Designing a Minibinder Against an OmpA-like Domain

An exposed β-strand offers backbone hydrogen bonds to almost any strand that can lie beside it, so a selective binder must also fit the side chains nearby. That was the problem posed by an OmpA-like domain-containing protein from Alphaproteobacteria, where the strand bordered a helix bearing small nonpolar residues among polar and charged ones. All structures and effects on binding described here came from computation, and none was measured in an experiment.

Target sequence: MHSLRLRLNPQSRTTASNLQRKTPRKKSRGQSNAKAEIAEDELRVALRQEIGQGLVAVDRQEDKVIITVGAGGAFPSGSAKLTDAARTIMEEIAGVSESGSGEITVSGHTDDVPLIFGSQYRDNWDLAAARASSVVQALEGTGKVPAGRLQAISYGESQPVESNETARGRATNRRIEIEINY

Starting 63-residue minibinder: SNNSPTVERVKGLYLVWIRKDGEILIRLLTKEKVLKIFGRTDPEEVKKLIEENIDEVYAILKQ

A model of the two together, with the target as the first chain:
Amino acid sequence: MHSLRLRLNPQSRTTASNLQRKTPRKKSRGQSNAKAEIAEDELRVALRQEIGQGLVAVDRQEDKVIITVGAGGAFPSGSAKLTDAARTIMEEIAGVSESGSGEITVSGHTDDVPLIFGSQYRDNWDLAAARASSVVQALEGTGKVPAGRLQAISYGESQPVESNETARGRATNRRIEIEINY
Amino acid sequence: SNNSPTVERVKGLYLVWIRKDGEILIRLLTKEKVLKIFGRTDPEEVKKLIEENIDEVYAILKQ
């Protein structure tokens, strides 16, 4: 008889608590900021063509580098399959990130337009999740970023950065954000 | 309707989706990590454990 009320492995509870995110003990805020500045510069060089094309933006907030990739260039409409251009972007990001050890969070975002009838995805949350999943799989697949550094989060349509009432605003909202911690 | 988690095998890893509080968390987990957390490797058994312990598993997996 299968128990419907299975508990998590008791050993994993002890191990999971021991695997809690470590408090930074050796890095100062200045060291992390300096590393983030270097990585930002390397990424701007590595992605200069994609930045010039308007597909990618690279920004930094203190000890974090944020790469924003436009979904219109990274995926076919309604699809989570990476374009060749997006695969190249992920290879460059993985290459620059290889020397670091911080967490990499991939966030998926859409505009507020509902998916058309017959979509393979239930809603914008699932579409953004599938897209963010494709990105983390591409990063891991390079062999340069271990799975343990990666997580993806879908926010669906809930985190717009521009107005959804204009076509340009909607295009800006359709994006992937990649946050690299130093 | 049902915000069930997804657990599937991808190239020797486990792709796990967990829905909570208007977010979907996605992780790639090694078989070793899945064994450590769940004590199981069958994706359907892992999915049931996530469903039964959603808040605890979400907290463990979110970085």

In the starting model, the binder's third strand paired with the target's, with backbone hydrogen bonds from binder I24 to target S154 and from binder I26 to target A152. Side chains from the binder's second and third strands met the target helix running from W125 to E140. Each candidate was made from the best design so far and compared with it.

The first candidate combined L28K and K36T. Binder L28, on the third strand, had rested against target V136, Q137 and E140, while K36, in the first helix, had only grazed target N9 and S12. The pair was predicted to bind far worse, and no reliable bound arrangement emerged. Placing a charge against V136 may have been costly, but the two substitutions were not tested separately.

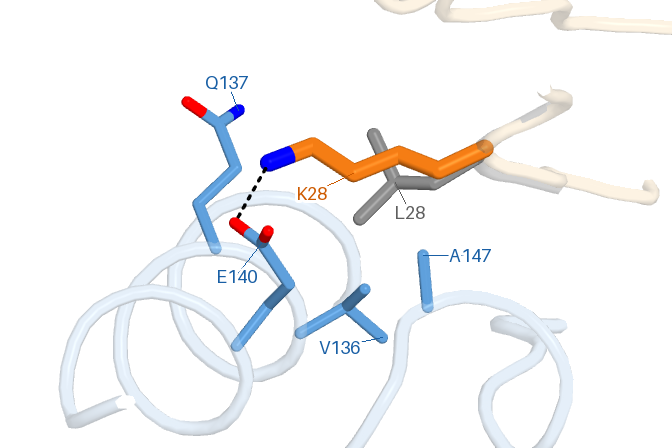
The L28K site with target V136, Q137, E140 and A147, with the old side chain in gray, the new one in orange and target residues in blue. These views use one predicted model apiece and draw its polar contacts as dashes; only those that persist from model to model count as bonds in the text.

L13D replaced a leucine on the binder's second strand that lay against target E140. This substitution was expected to reduce affinity sharply. The aspartate put a negative charge near the glutamate, and contacts from binder L28 to target Q137 and binder F38 to target L8 disappeared. Repulsion probably compounded the loss of a side chain long enough to cover the hydrocarbon part of E140.

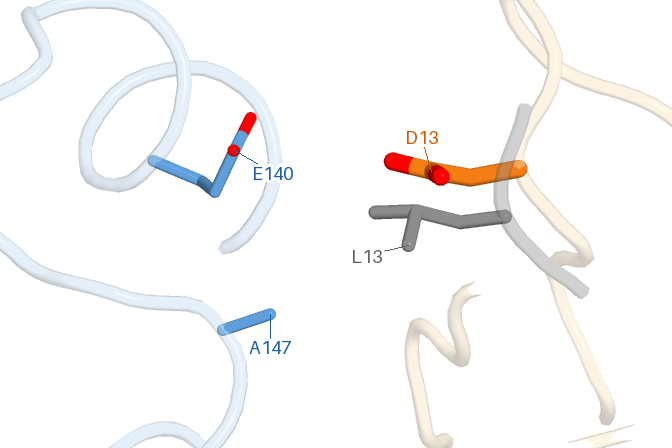
The L13D substitution beside target E140 and A147.

I24L was tried together with K48H. Besides pairing with S154, binder I24 had nestled against target W125 and A129; K48, in the second helix, had no lasting contact with the target. Predicted binding was much worse, and the candidate could not be placed with confidence. Isoleucine branches at its β-carbon and suits strands better than leucine does, so a loss of shape or strand stability was plausible, although K48H could also have contributed.

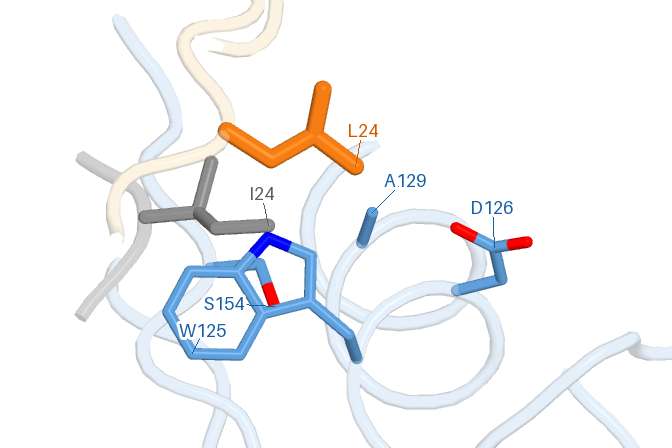
The I24L site with target W125, D126, A129 and S154.

K36E reversed the charge of the binder lysine that brushed target N9 and S12. It was expected to enhance affinity, and this candidate became the best design so far. The glutamate made only glancing contact with target R7 and N9, and binder F38 lost its contact with target L8. An acidic residue may have suited the target's arginine-rich N-terminal region, but such faint contacts did not establish a cause.

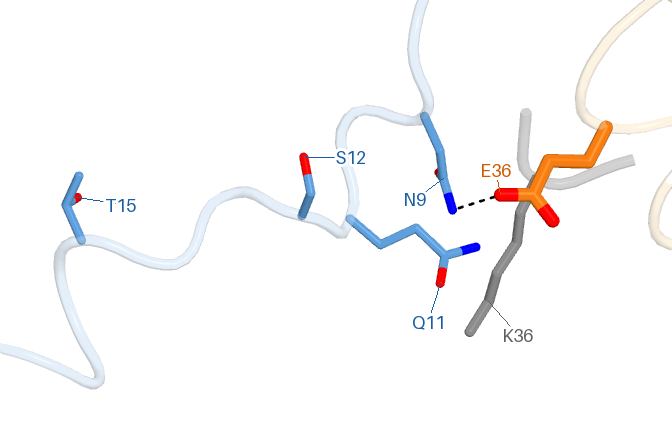
The K36E substitution with target N9, Q11, S12 and T15.

The next candidate carried G22V and I26S. Binder G22, in the loop before the third strand, had formed a backbone hydrogen bond to target W125, and I26 had lain against target A129 and A152. The model predicted much poorer binding. Both positions kept their backbone hydrogen bonds, but serine no longer covered the alanines. Binder R19 gained a salt bridge to target D123, while binder E23 and Q63 lost contacts. Strand pairing seemed insufficient without nonpolar packing, though valine might also have strained a turn suited to glycine.

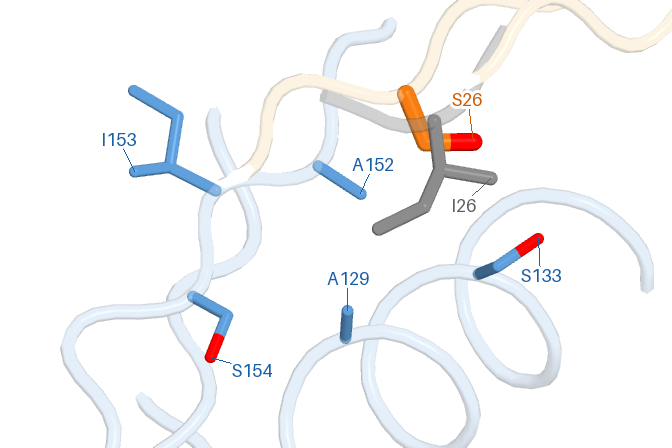
The I26S substitution with target A129, S133, A152, I153 and S154.

L13K put a lysine in place of the binder leucine next to target E140. Predicted affinity was essentially unchanged, and leucine was retained. The lysine lay along E140, formed a salt bridge with it and reached target A147. Binder I26 gained contact with target I153, while L28 lost Q137. Lysine's long hydrocarbon stem probably stood in for leucine, and the cost of stripping water from the charges may have offset the salt bridge.

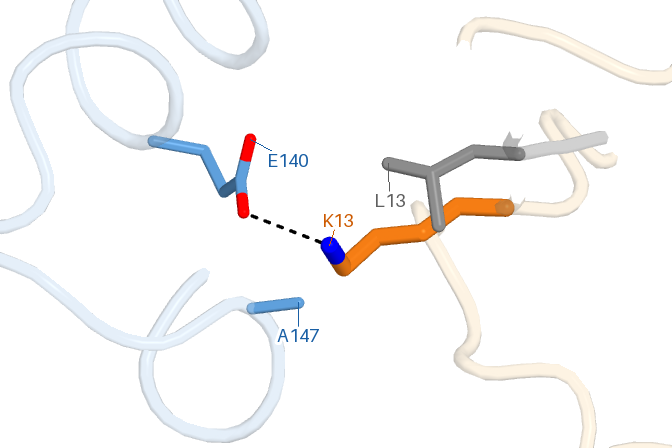
The L13K substitution beside target E140 and A147.

G39A added a methyl group in the loop after the binder's first helix, where glycine had made no steady contact with the target. The candidate was predicted to bind far worse and yielded no dependable model of the complex. Interface contacts did not explain this. Glycine can adopt backbone angles unfavorable to alanine, and the binder's own fold may have needed them here.

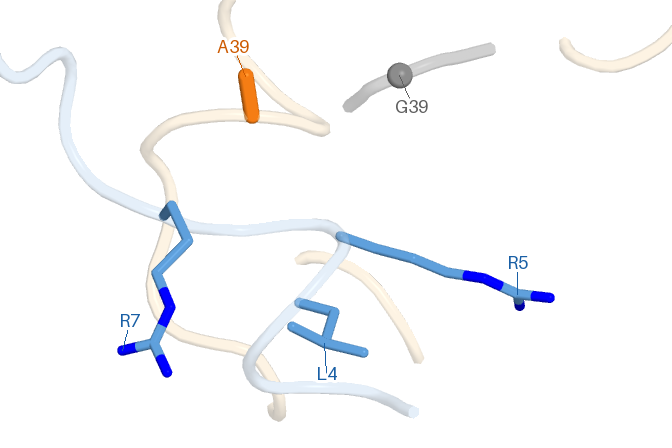
The G39A variant laid onto the earlier design's pose, with target L4, R5 and R7.

I26L and E36A were then introduced together. Binder I26 had touched target A129 and A152, and E36 had skimmed target R7 and N9. A large reduction in affinity was expected. Leucine kept its backbone bond and contact with A152 but lost A129, and A36 made no lasting contact. Binder V10 gained target Q137, whereas E23 lost target Y155 and Q63 lost some contacts. Leucine may have had the wrong shape to span strand and helix, but removal of the previously favorable glutamate confounded the comparison.

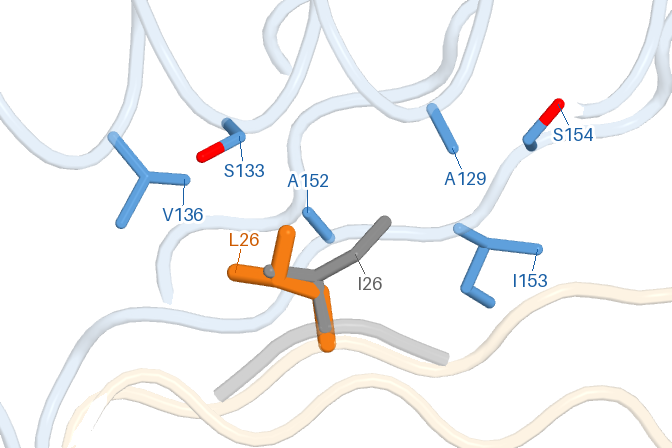
The I26L substitution with target A129, S133, V136, A152, I153 and S154.

E23K was paired with I54K. Binder E23, on the third strand, had rested on target I153 and Y155, while I54, in the third helix, had no steady target contact. This candidate was predicted to bind better and became the best design so far, carrying both lysines forward with E36. K23 touched the same target residues, and K54 remained out of contact. The binder shifted, however: its N3, V10 and L15 gained contacts with target R122, Q137 and S133, respectively, while Q63 lost its hold on target E103, G148 and Q151. Better seating along the helix was a possible explanation, but neither substitution could be credited alone.

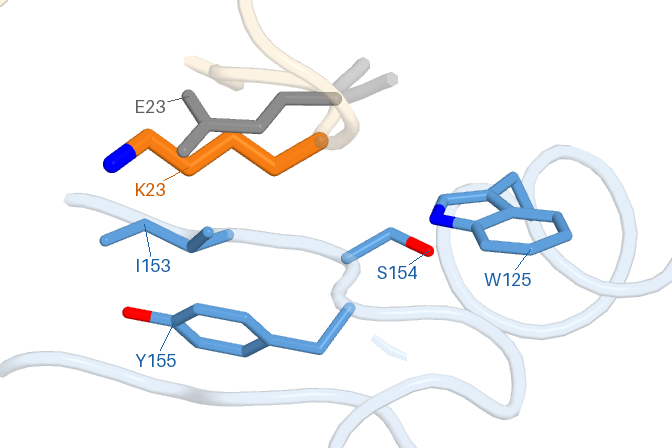
The E23K substitution with target W125, I153, S154 and Y155.

W17F shrank an aromatic residue on the binder's second strand. In the shifted pose, the tryptophan had covered target D126, A129 and A130 and hydrogen-bonded to S133. Little change in affinity was predicted, and tryptophan stayed. Phenylalanine kept only the A129 contact, while binder L28 lost target Q137 and binder N53 lost target L4. An aromatic ring over A129 apparently supplied most of what this position needed.

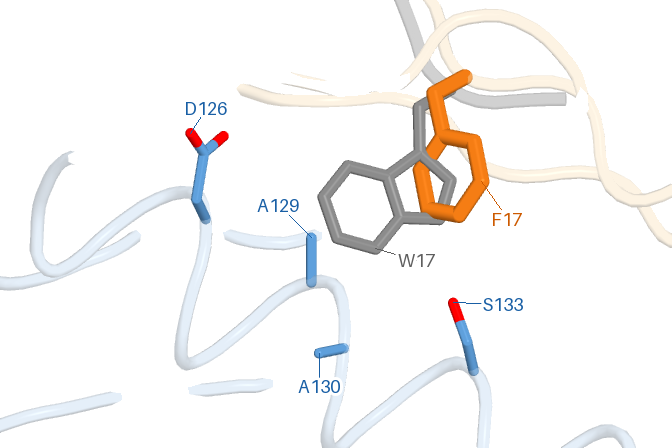
The W17F substitution with target D126, A129, A130 and S133.

L13V shortened the binder leucine lying against target E140. The resulting candidate was predicted to bind much worse. Valine scarcely reached E140; binder W17 lost target D126, and L28 exchanged its contact with target Q137 for one with L150. Since valine is uncharged, repulsion could not be the whole story at this position. Length seemed to matter, as short aspartate and valine both fared poorly while longer lysine was tolerated.

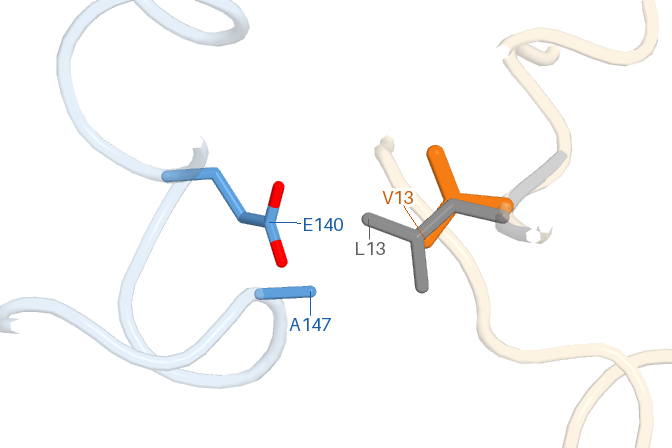
The L13V substitution beside target E140 and A147.

L13K was tried again, now with K23 and K54 present, replacing the same leucine beside target E140. Expected affinity stayed about level, so leucine remained. Lysine again formed the salt bridge and touched E140 and A147. Binder L28 gained A147 but lost Q137, and binder N3 lost target R122. In both backgrounds, the complementary charge appeared to offer no net advantage over leucine.

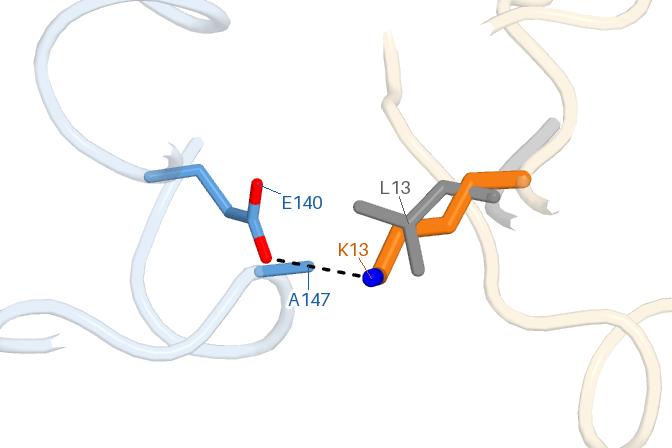
The L13K substitution in the design carrying K23 and K54, beside target E140 and A147.

Another candidate combined S1Q and I26N. The binder's terminal S1 had lightly touched target R122, while I26 had spanned target A129 and A152. Predicted binding fell steeply, with no trustworthy pose. A polar amide against the alanines was the likelier cause. Every candidate lacking I26 had fared much worse, although each also carried a second substitution.

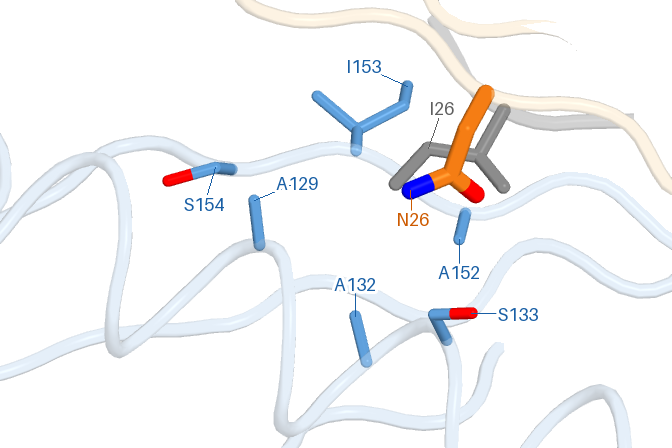
The I26N site with target A129, A132, S133, A152, I153 and S154.

N3A trimmed an asparagine in the binder's N-terminal loop that had leaned on target R122. It was expected to leave affinity much as it was and was not kept. Alanine made no steady contact, suggesting that this peripheral interaction contributed little.

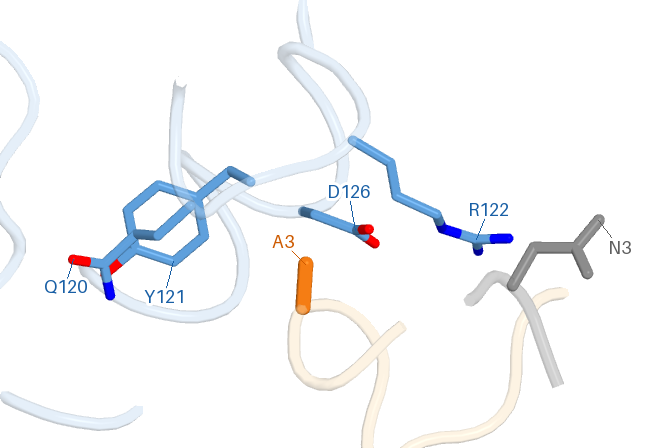
The N3A site, with the old binder laid onto the new pose, near target Q120, Y121, R122 and D126.

K33R exchanged one basic residue for another in the binder's first helix, where lysine had touched target L19. The candidate was predicted to bind about equally well, and lysine was retained. Arginine had no persistent target contact, and binder N3 lost R122. These contacts, too, appeared dispensable.

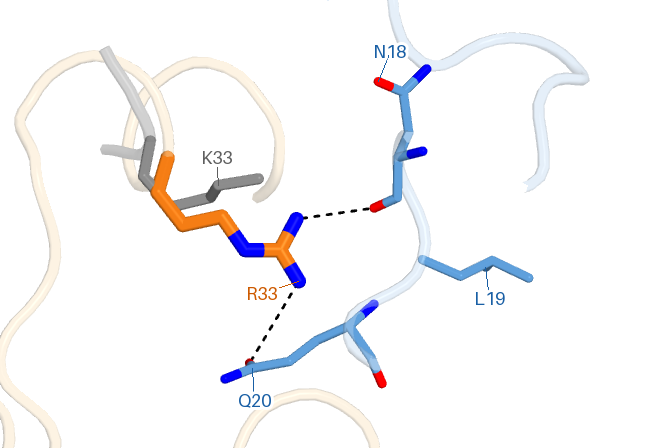
The K33R substitution with target N18, L19 and Q20.

The best design overall carried E23K, K36E and I54K. It was predicted to bind far better than the starting design, and its interface was modelled with confidence.

Final sequence: SNNSPTVERVKGLYLVWIRKDGKILIRLLTKEKVLEIFGRTDPEEVKKLIEENKDEVYAILKQ

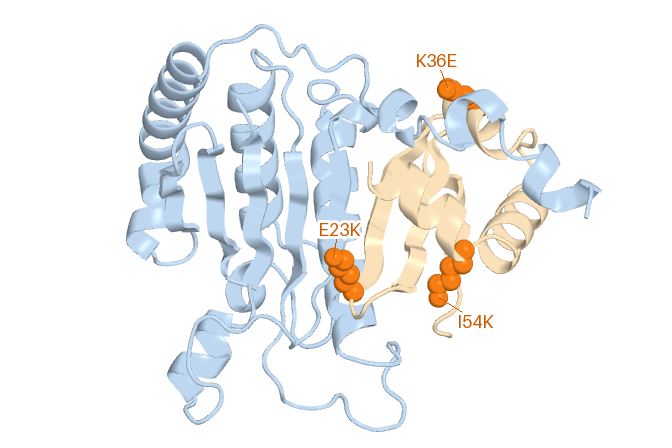
The final complex, with the target in pale blue, the binder in pale orange and side chains that differ from the start as orange spheres.

For this target, the predictions favored a binder strand paired with target A152 and S154 and backed by nonpolar side chains: isoleucine at binder position 24 against W125 and A129, isoleucine at 26 across A129 and A152, and leucine at 28 against V136, Q137 and E140. Those preferences rested on paired substitutions and were therefore tentative. Single substitutions supported a long side chain, leucine or lysine, at 13 beside target E140, and showed that either tryptophan or phenylalanine could serve at 17 over A129. Glutamate was favored over lysine at 36, and lysines at 23 and 54 were favored as a pair, while positions 3 and 33 tolerated the changes tried. The predictions argued against short or acidic residues at 13, replacement of G39 and, less directly, polar or differently branched side chains at the nonpolar positions of the pairing strand.